# Side-chain swaps in a minibinder against a PadR domain

The target is a protein from a Chloroflexota bacterium that contains the N-terminal domain of a PadR transcription regulator.

Target sequence: MPRRRPAPATPPPDETTPPPPSTDAAADSSPQTAWSPRDILIPYVLLAVSLQRAHGYLIEEYLRSVGFLSLEMSTLYRTLRQLEKDGLLHSNWEPGPTGPARRVYSLTEVGRGWLDQWANTLDVYRRMLDQFFGLYGKRKEP

The site is mostly helical. It includes target R38, D39 and I42, a stretch from Q82 to L88, the helical surface from W114 to Q131, and loop residues Q32, T33 and W35.

The starting design is a 65-residue minibinder: SRERERFEREANRAADRLRRSGRVSSTQHQFLKSAVSLARRSASQPMFEEVKRNYESPVRKALAQ

Folding the sequences together gives this model.
């Protein structure tokens, strides 16, 4: 009987709710010394939207498939709203194929430019990690 | 590395000025600060220079707005 995960067939009401309050981490401009999961959420959201025009549930599904397994929908919608407020995304209401209208997100030209900059910076970090694991592998060899 | 410390101070101040003047959003400001932090902690001079360029490009674009 239990269908896990109950279908999120009905998105949160309207996704047009007022902007959520900023989290303490977001408001706390403290320097980040390493890339945390929060540092890569935004690039992944932009990437997901760049792959196809998507409503929030499609974006959430993509993020889970790449490893955001405990992402709350409230966090995702807050992020989408902030990215739209910041001009990196825009959205429109579109009719659903069999259900109510849904908000569909698209990447702006500004958002695409910033996605590219995030990708360039993440690539530097990736290459640094590759160098570490290359050396670590040599340590295990005779 | 007096160079990396100087860059970090100046770049963080520049990012903060861009945020206060409305030329970058909260999200864009977060990116700039993260790039500066990565540059400061880069393992080599070539990596530092590359991340520094990745910081400078969006700053230049923001100033042109």

Every structure here is a computed model, and every binding outcome is a prediction from such models, not a measurement. Each variant is built on the best design so far, called the working design, and compared with it. Swapped residues always belong to the binder, and the partners they touch belong to the target.

## Q28->R/F31->Y/R41->K

All three swaps fall in the binder's second helix. The starting design has no reliable placement on the target, so the old residues have no known partners. Predicted affinity is lower, and the variant cannot be placed reliably either. The start remains the working design.

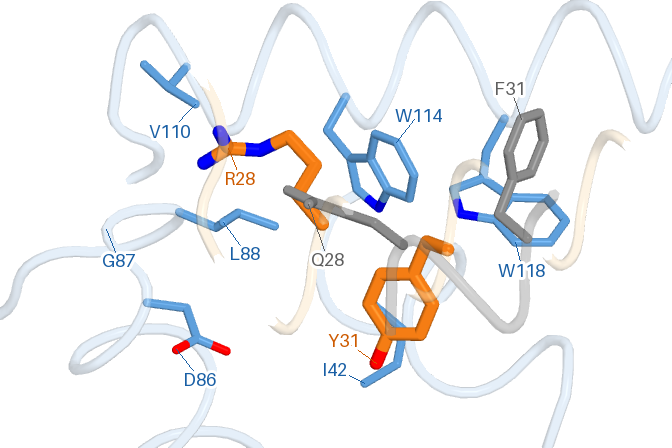
Q28->R and F31->Y with target I42, D86, L88, W114 and W118, showing old side chains in gray, new ones in orange and target residues in blue. The close-ups each come from a single predicted structure, whose polar contacts are dashed; only those that persist from model to model count as bonds in the text.

## S26->H/Q30->P/E50->I

S26 and Q30 lie in the second helix and E50 in the third. The variant is predicted to bind worse and is dropped. Its pose is uncertain; proline, lacking a backbone NH, may disturb the helix.

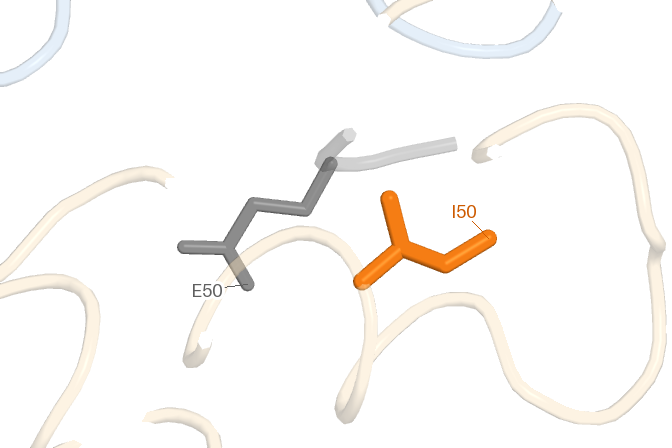
E50->I, with the old binder laid onto the new pose and no target residue close enough to draw.

## F31->W/L38->R

This pair enlarges an aromatic ring and puts a charge in place of a leucine, both in the second helix. The change is computed to be unfavorable and is not kept. No dependable contacts emerge to explain it.

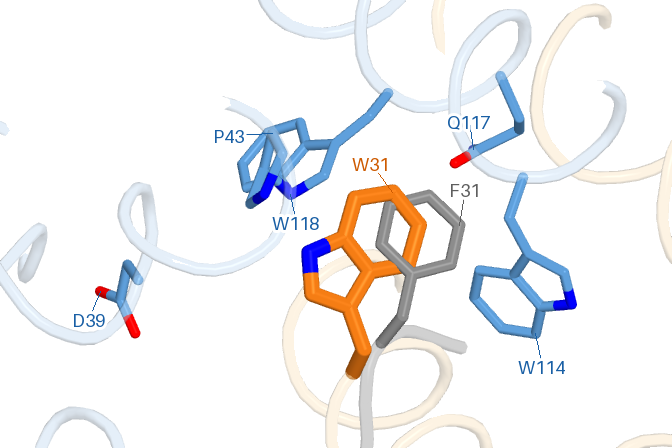
F31->W with target D39, P43, W114, Q117 and W118, the old binder laid onto the new pose.

## Q28->E/N54->H/P58->K

The second helix takes an acid, while the third takes histidine and trades proline for lysine. The result is a predicted loss, again with an unresolved interface, so the start stays in place.

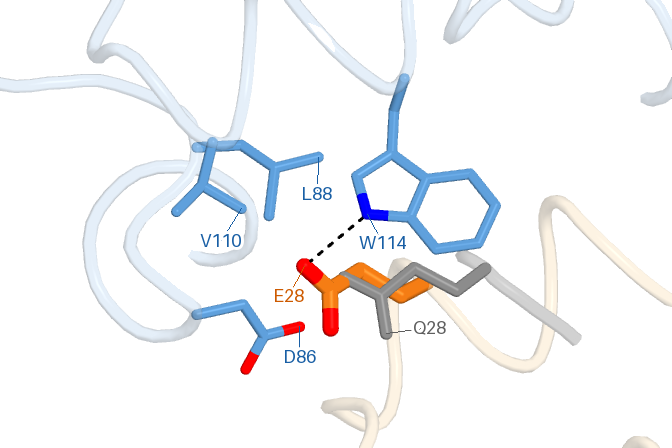
Q28->E with target D86, L88, V110 and W114.

## Q30->L/F31->L

Two neighbors in the second helix, one polar and one aromatic, become leucine. These swaps are predicted to destabilize the complex and are discarded. The added aliphatic surface brings no trustworthy pose.

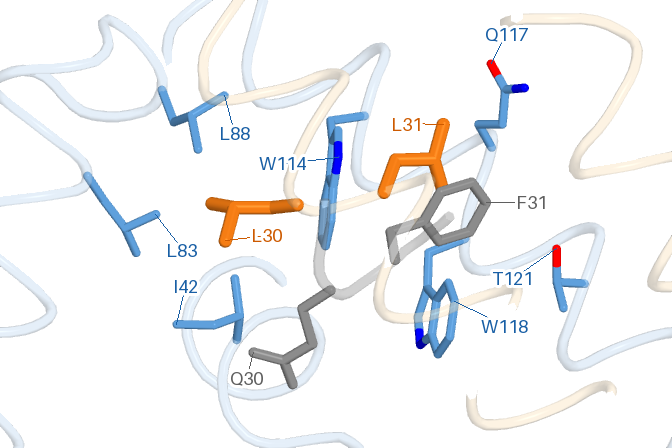
Q30->L and F31->L with target I42, L83, L88, W114 and W118.

## V24->I/F31->D/E50->L

A loop valine grows slightly, the ring at 31 becomes an acid, and the acid at 50 becomes hydrophobic. Predicted affinity falls, and the variant is set aside. The model is too uncertain to say why.

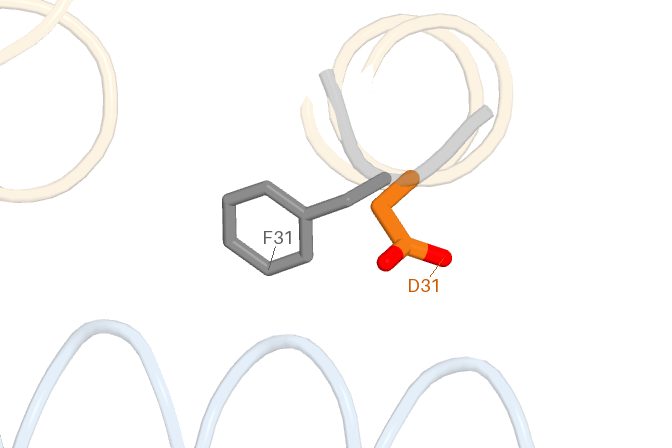
F31->D, with the old binder laid onto the new pose and no target residue within drawing range.

## T27->K/Q30->Y/S34->I

Three polar residues along the second helix give way to larger side chains. The computed effect is unfavorable, with no credible docking arrangement to interpret. The working design is unchanged.

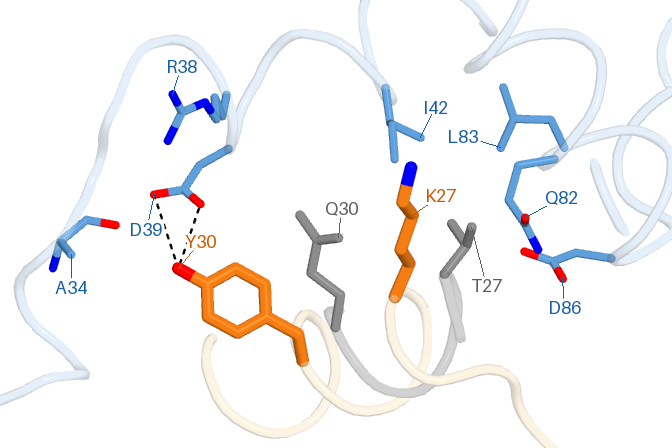
T27->K and Q30->Y with target R38, D39, I42, Q82 and D86.

## Q28->E/F31->L/A43->E

Two acids enter, in the second helix and the loop after it, along with leucine at 31. Predicted binding is about the same and the placement stays unclear, so the start is retained.

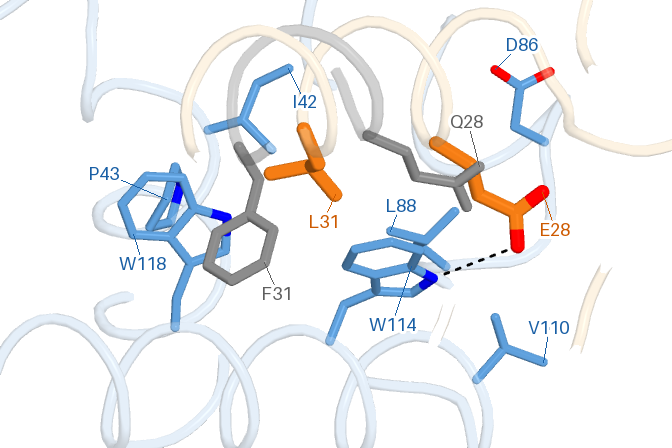
Q28->E and F31->L with target I42, D86, L88, W114 and W118.

## R41->D/E50->L

The charge at 41 in the second helix is reversed, and that at 50 in the third is removed. This variant is predicted to bind worse and is dropped, with no settled contacts to supply a reason.

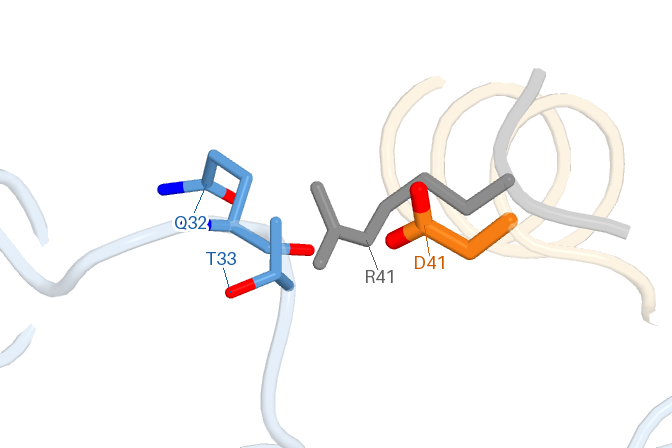
R41->D with target Q32 and T33.

## S25->R/F31->Y

S25 sits in the loop before the second helix and F31 within that helix, neither with an established partner. The pair gives a large predicted gain and becomes the working design.

The binder now has a well-defined pose. R25 lies against target D86, forms a salt bridge with it and hydrogen-bonds to the K85 backbone. Y31 rests against W114, Q117, W118 and T121, and hydrogen-bonds to Q117 and T121. Tyrosine seems suited to this mixed patch, offering a ring to the tryptophans and a hydroxyl to polar neighbors. However, F31->Y also appeared in the first variant without a predicted gain, so the two anchors may need each other. Neither is tested alone.

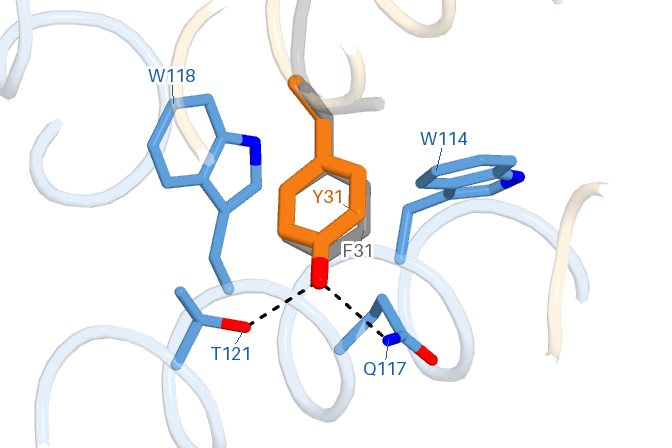
F31->Y with target W114, Q117, W118 and T121.

## Y31->W/P58->A

Y31 holds the mixed patch just described, and P58, in the third helix, touches target W114 and Q117. Predicted affinity is far lower, so both original residues stay.

W31 still meets W114, W118 and T121 but lacks tyrosine's hydrogen bonds, and A58 reaches only Q117. Binder S26 also loses a backbone hydrogen bond to D86. New contacts with W114 and L88 elsewhere apparently fail to compensate. The missing hydroxyl is a plausible cause, though losing proline may matter too.

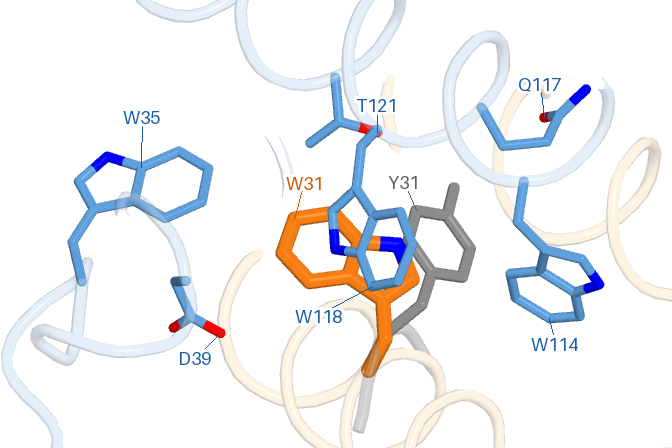
Y31->W with target W35, W114, Q117, W118 and T121.

## R41->M/N54->L

R41 hydrogen-bonds to the backbone of target P31. N54 hydrogen-bonds to T121 and, through its own backbone, to Q117. Replacing both is predicted to stabilize the complex, and the swaps are carried forward.

M41 touches target A34, while L54 keeps the backbone bond and settles against N120 and T121. Binder S34 gains hydrogen bonds to W35 and D39, and binder L38 reaches V124. Closer nonpolar packing probably helps, since exposed hydrogen bonds must compete with water and can be worth little.

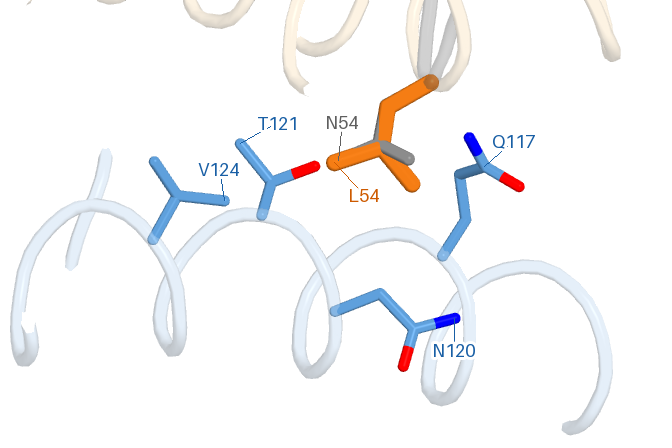
N54->L with target Q117, N120, T121 and V124.

## R25->F/L54->Q

In the working design, R25 leans on target D86 and L54 covers N120 and T121. The variant suffers a large predicted loss and is not adopted.

The pose is no longer dependable. Phenylalanine cannot offer D86 a positive charge, and glutamine makes position 54 polar again. Either could be responsible.

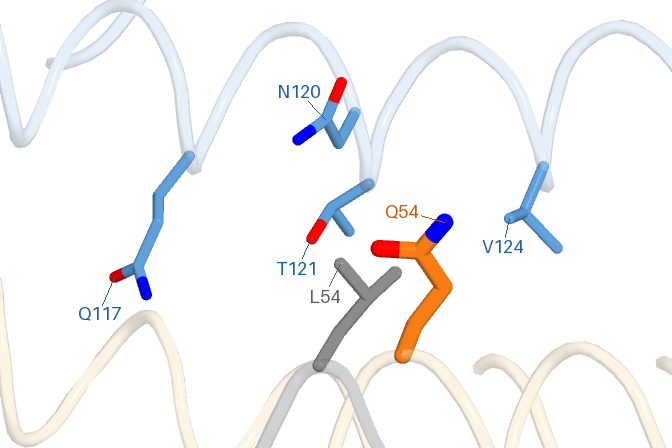
L54->Q with target Q117, N120, T121 and V124.

## Q30->R/E50->I

Q30 only grazes target R38 and I42, whereas E50 contacts V124 and forms a salt bridge with R127. This variant is predicted to bind far worse, leaving the working design as it is.

R30 gains a salt bridge with D39 and contacts I42, but I50 hardly reaches V124 or R127. Binder Y31 also loses its hydrogen bond to T121, and binder S34 its backbone bond to W35. The new ion pair seems a poor trade for the old one and the disturbed neighbors.

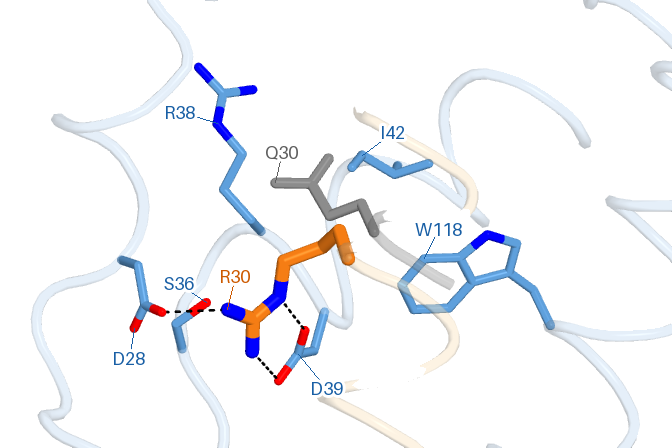
Q30->R with target R38, D39, I42 and W118.

## T27->S/A43->T/M47->D

T27 touches target Q82, L83 and D86, hydrogen-bonding to D86 through both side chain and backbone. Loop residue A43 brushes M128 and Q131, and M47 in the third helix lies against V124, R127 and M128. The combination is computed to be favorable and becomes the working design.

S27 preserves both bonds to D86, T43 adds one to Q131, and D47 touches only V124. Binder L38 now reaches M128, although binder S26 and S34 lose hydrogen bonds to D86 and D39, respectively. The Q131 bond and the extended leucine contact may outweigh these losses, but no single swap can take the credit.

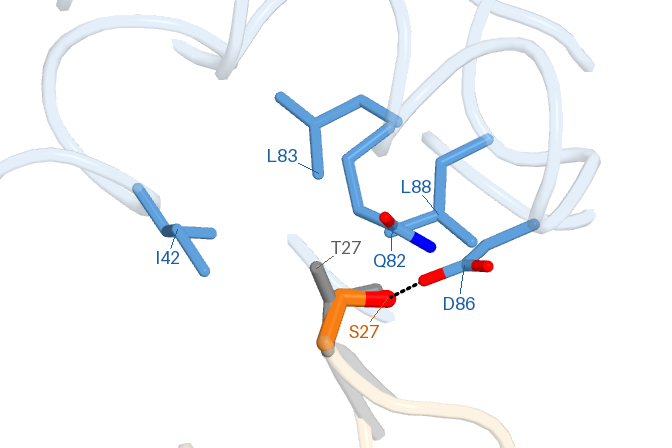
T27->S with target I42, Q82, L83, D86 and L88.

## S34->F/S37->H

In the second helix, S34 sits against target W35 and W118, and S37 skims Q32 and W35. Predicted affinity is essentially unchanged, and the serines are kept.

F34 extends its contacts to T121 and L122, and H37 rests on W35. Meanwhile binder L38 loses W35 and V124, and T43 loses its bond to Q131. The larger rings appear to gain contact at their neighbors' expense.

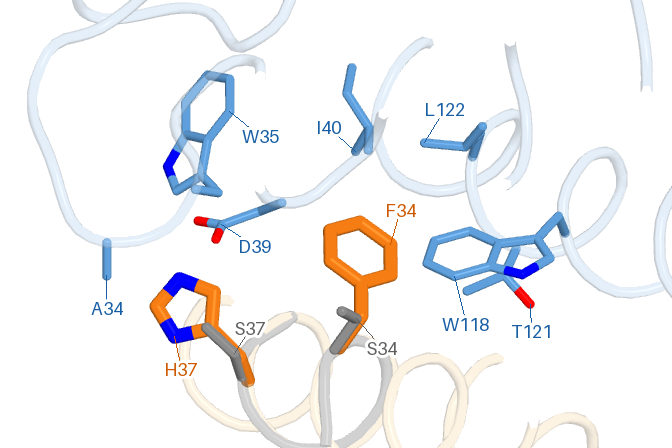
S34->F and S37->H with target W35, D39, W118, T121 and L122.

## E8->N/Q30->D/L54->F

E8, in the first helix, has no lasting target contact. Q30 now touches I42, and L54 lies on N120 and T121. The swaps are predicted to destabilize the complex greatly and are discarded.

With no reliable pose, the reasons are tentative. D30 may put a negative charge near target D39, and phenylalanine may be too bulky for leucine's place.

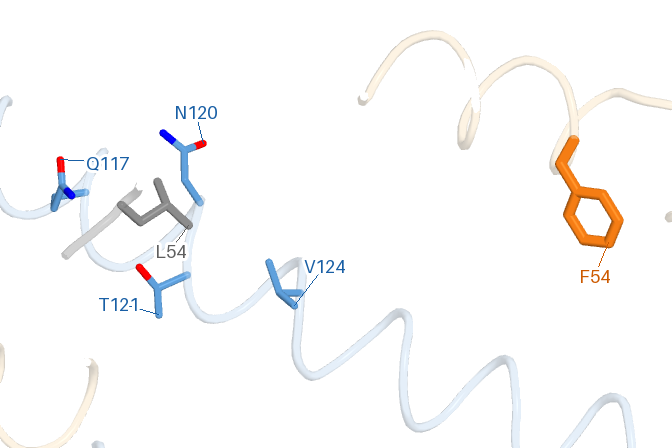
L54->F with target Q117, N120, T121 and V124, the variant laid onto the earlier design's pose.

## R25->S/S34->D

R25 pairs with target D86 and bonds to the K85 backbone, while binder S34 lies against W35 and W118. Predicted affinity drops sharply, and the working design stands.

The binder again lacks a clear placement. Serine cannot make arginine's salt bridge, and aspartate would be costly to bury against tryptophans. Both variants that remove R25 lose the pose, though each carries a second swap.

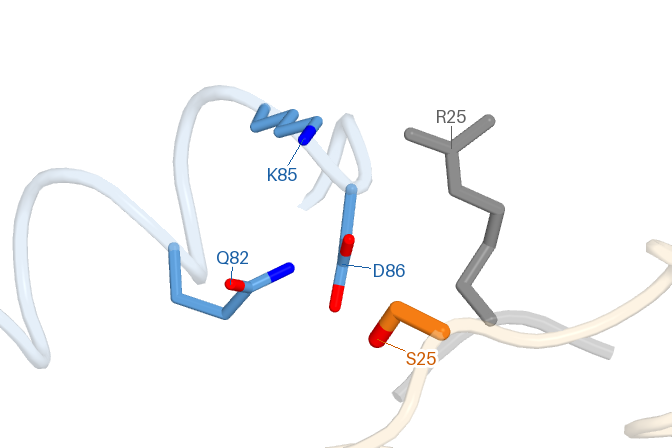
R25->S with target Q82, K85 and D86, the variant laid onto the earlier design's pose.

## The final design and what the target wants

The best design overall carries S25->R/T27->S/F31->Y/R41->M/A43->T/M47->D/N54->L. It is predicted to bind far better than the start, with a confidently modeled interface.

Final sequence: SRERERFEREANRAADRLRRSGRVRSSQHQYLKSAVSLARMSTSQPDFEEVKRLYESPVRKALAQ

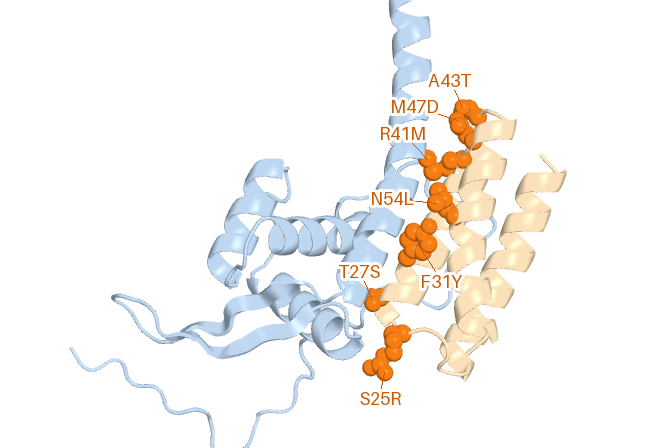
The whole final complex, with the target pale blue, the binder pale orange and side chains that differ from the start as orange spheres.

The predictions favor tyrosine at binder position 31, meeting target W114 and W118 while hydrogen-bonding to Q117 and T121. They pair it with arginine at 25 and a small hydroxyl side chain at 27, both engaging target D86.

Nonpolar side chains suit the adjoining surface. Binder L38 spans W35, T121, V124, Y125 and M128; M41 now meets T33 and Y125; L54 covers N120 and T121; and P58 touches W114 and Q117. Polar partners complete the interface, with binder E50 pairing with R127 and T43 bonding to Q131.

Because the swaps came in groups, the cautions are provisional. The predictions argue against removing the charges at binder 25 and 50, using tryptophan at 31, or putting glutamine or phenylalanine at 54. They also discourage charge at 30 and an acid at 34, and show no net benefit from rings at 34 and 37.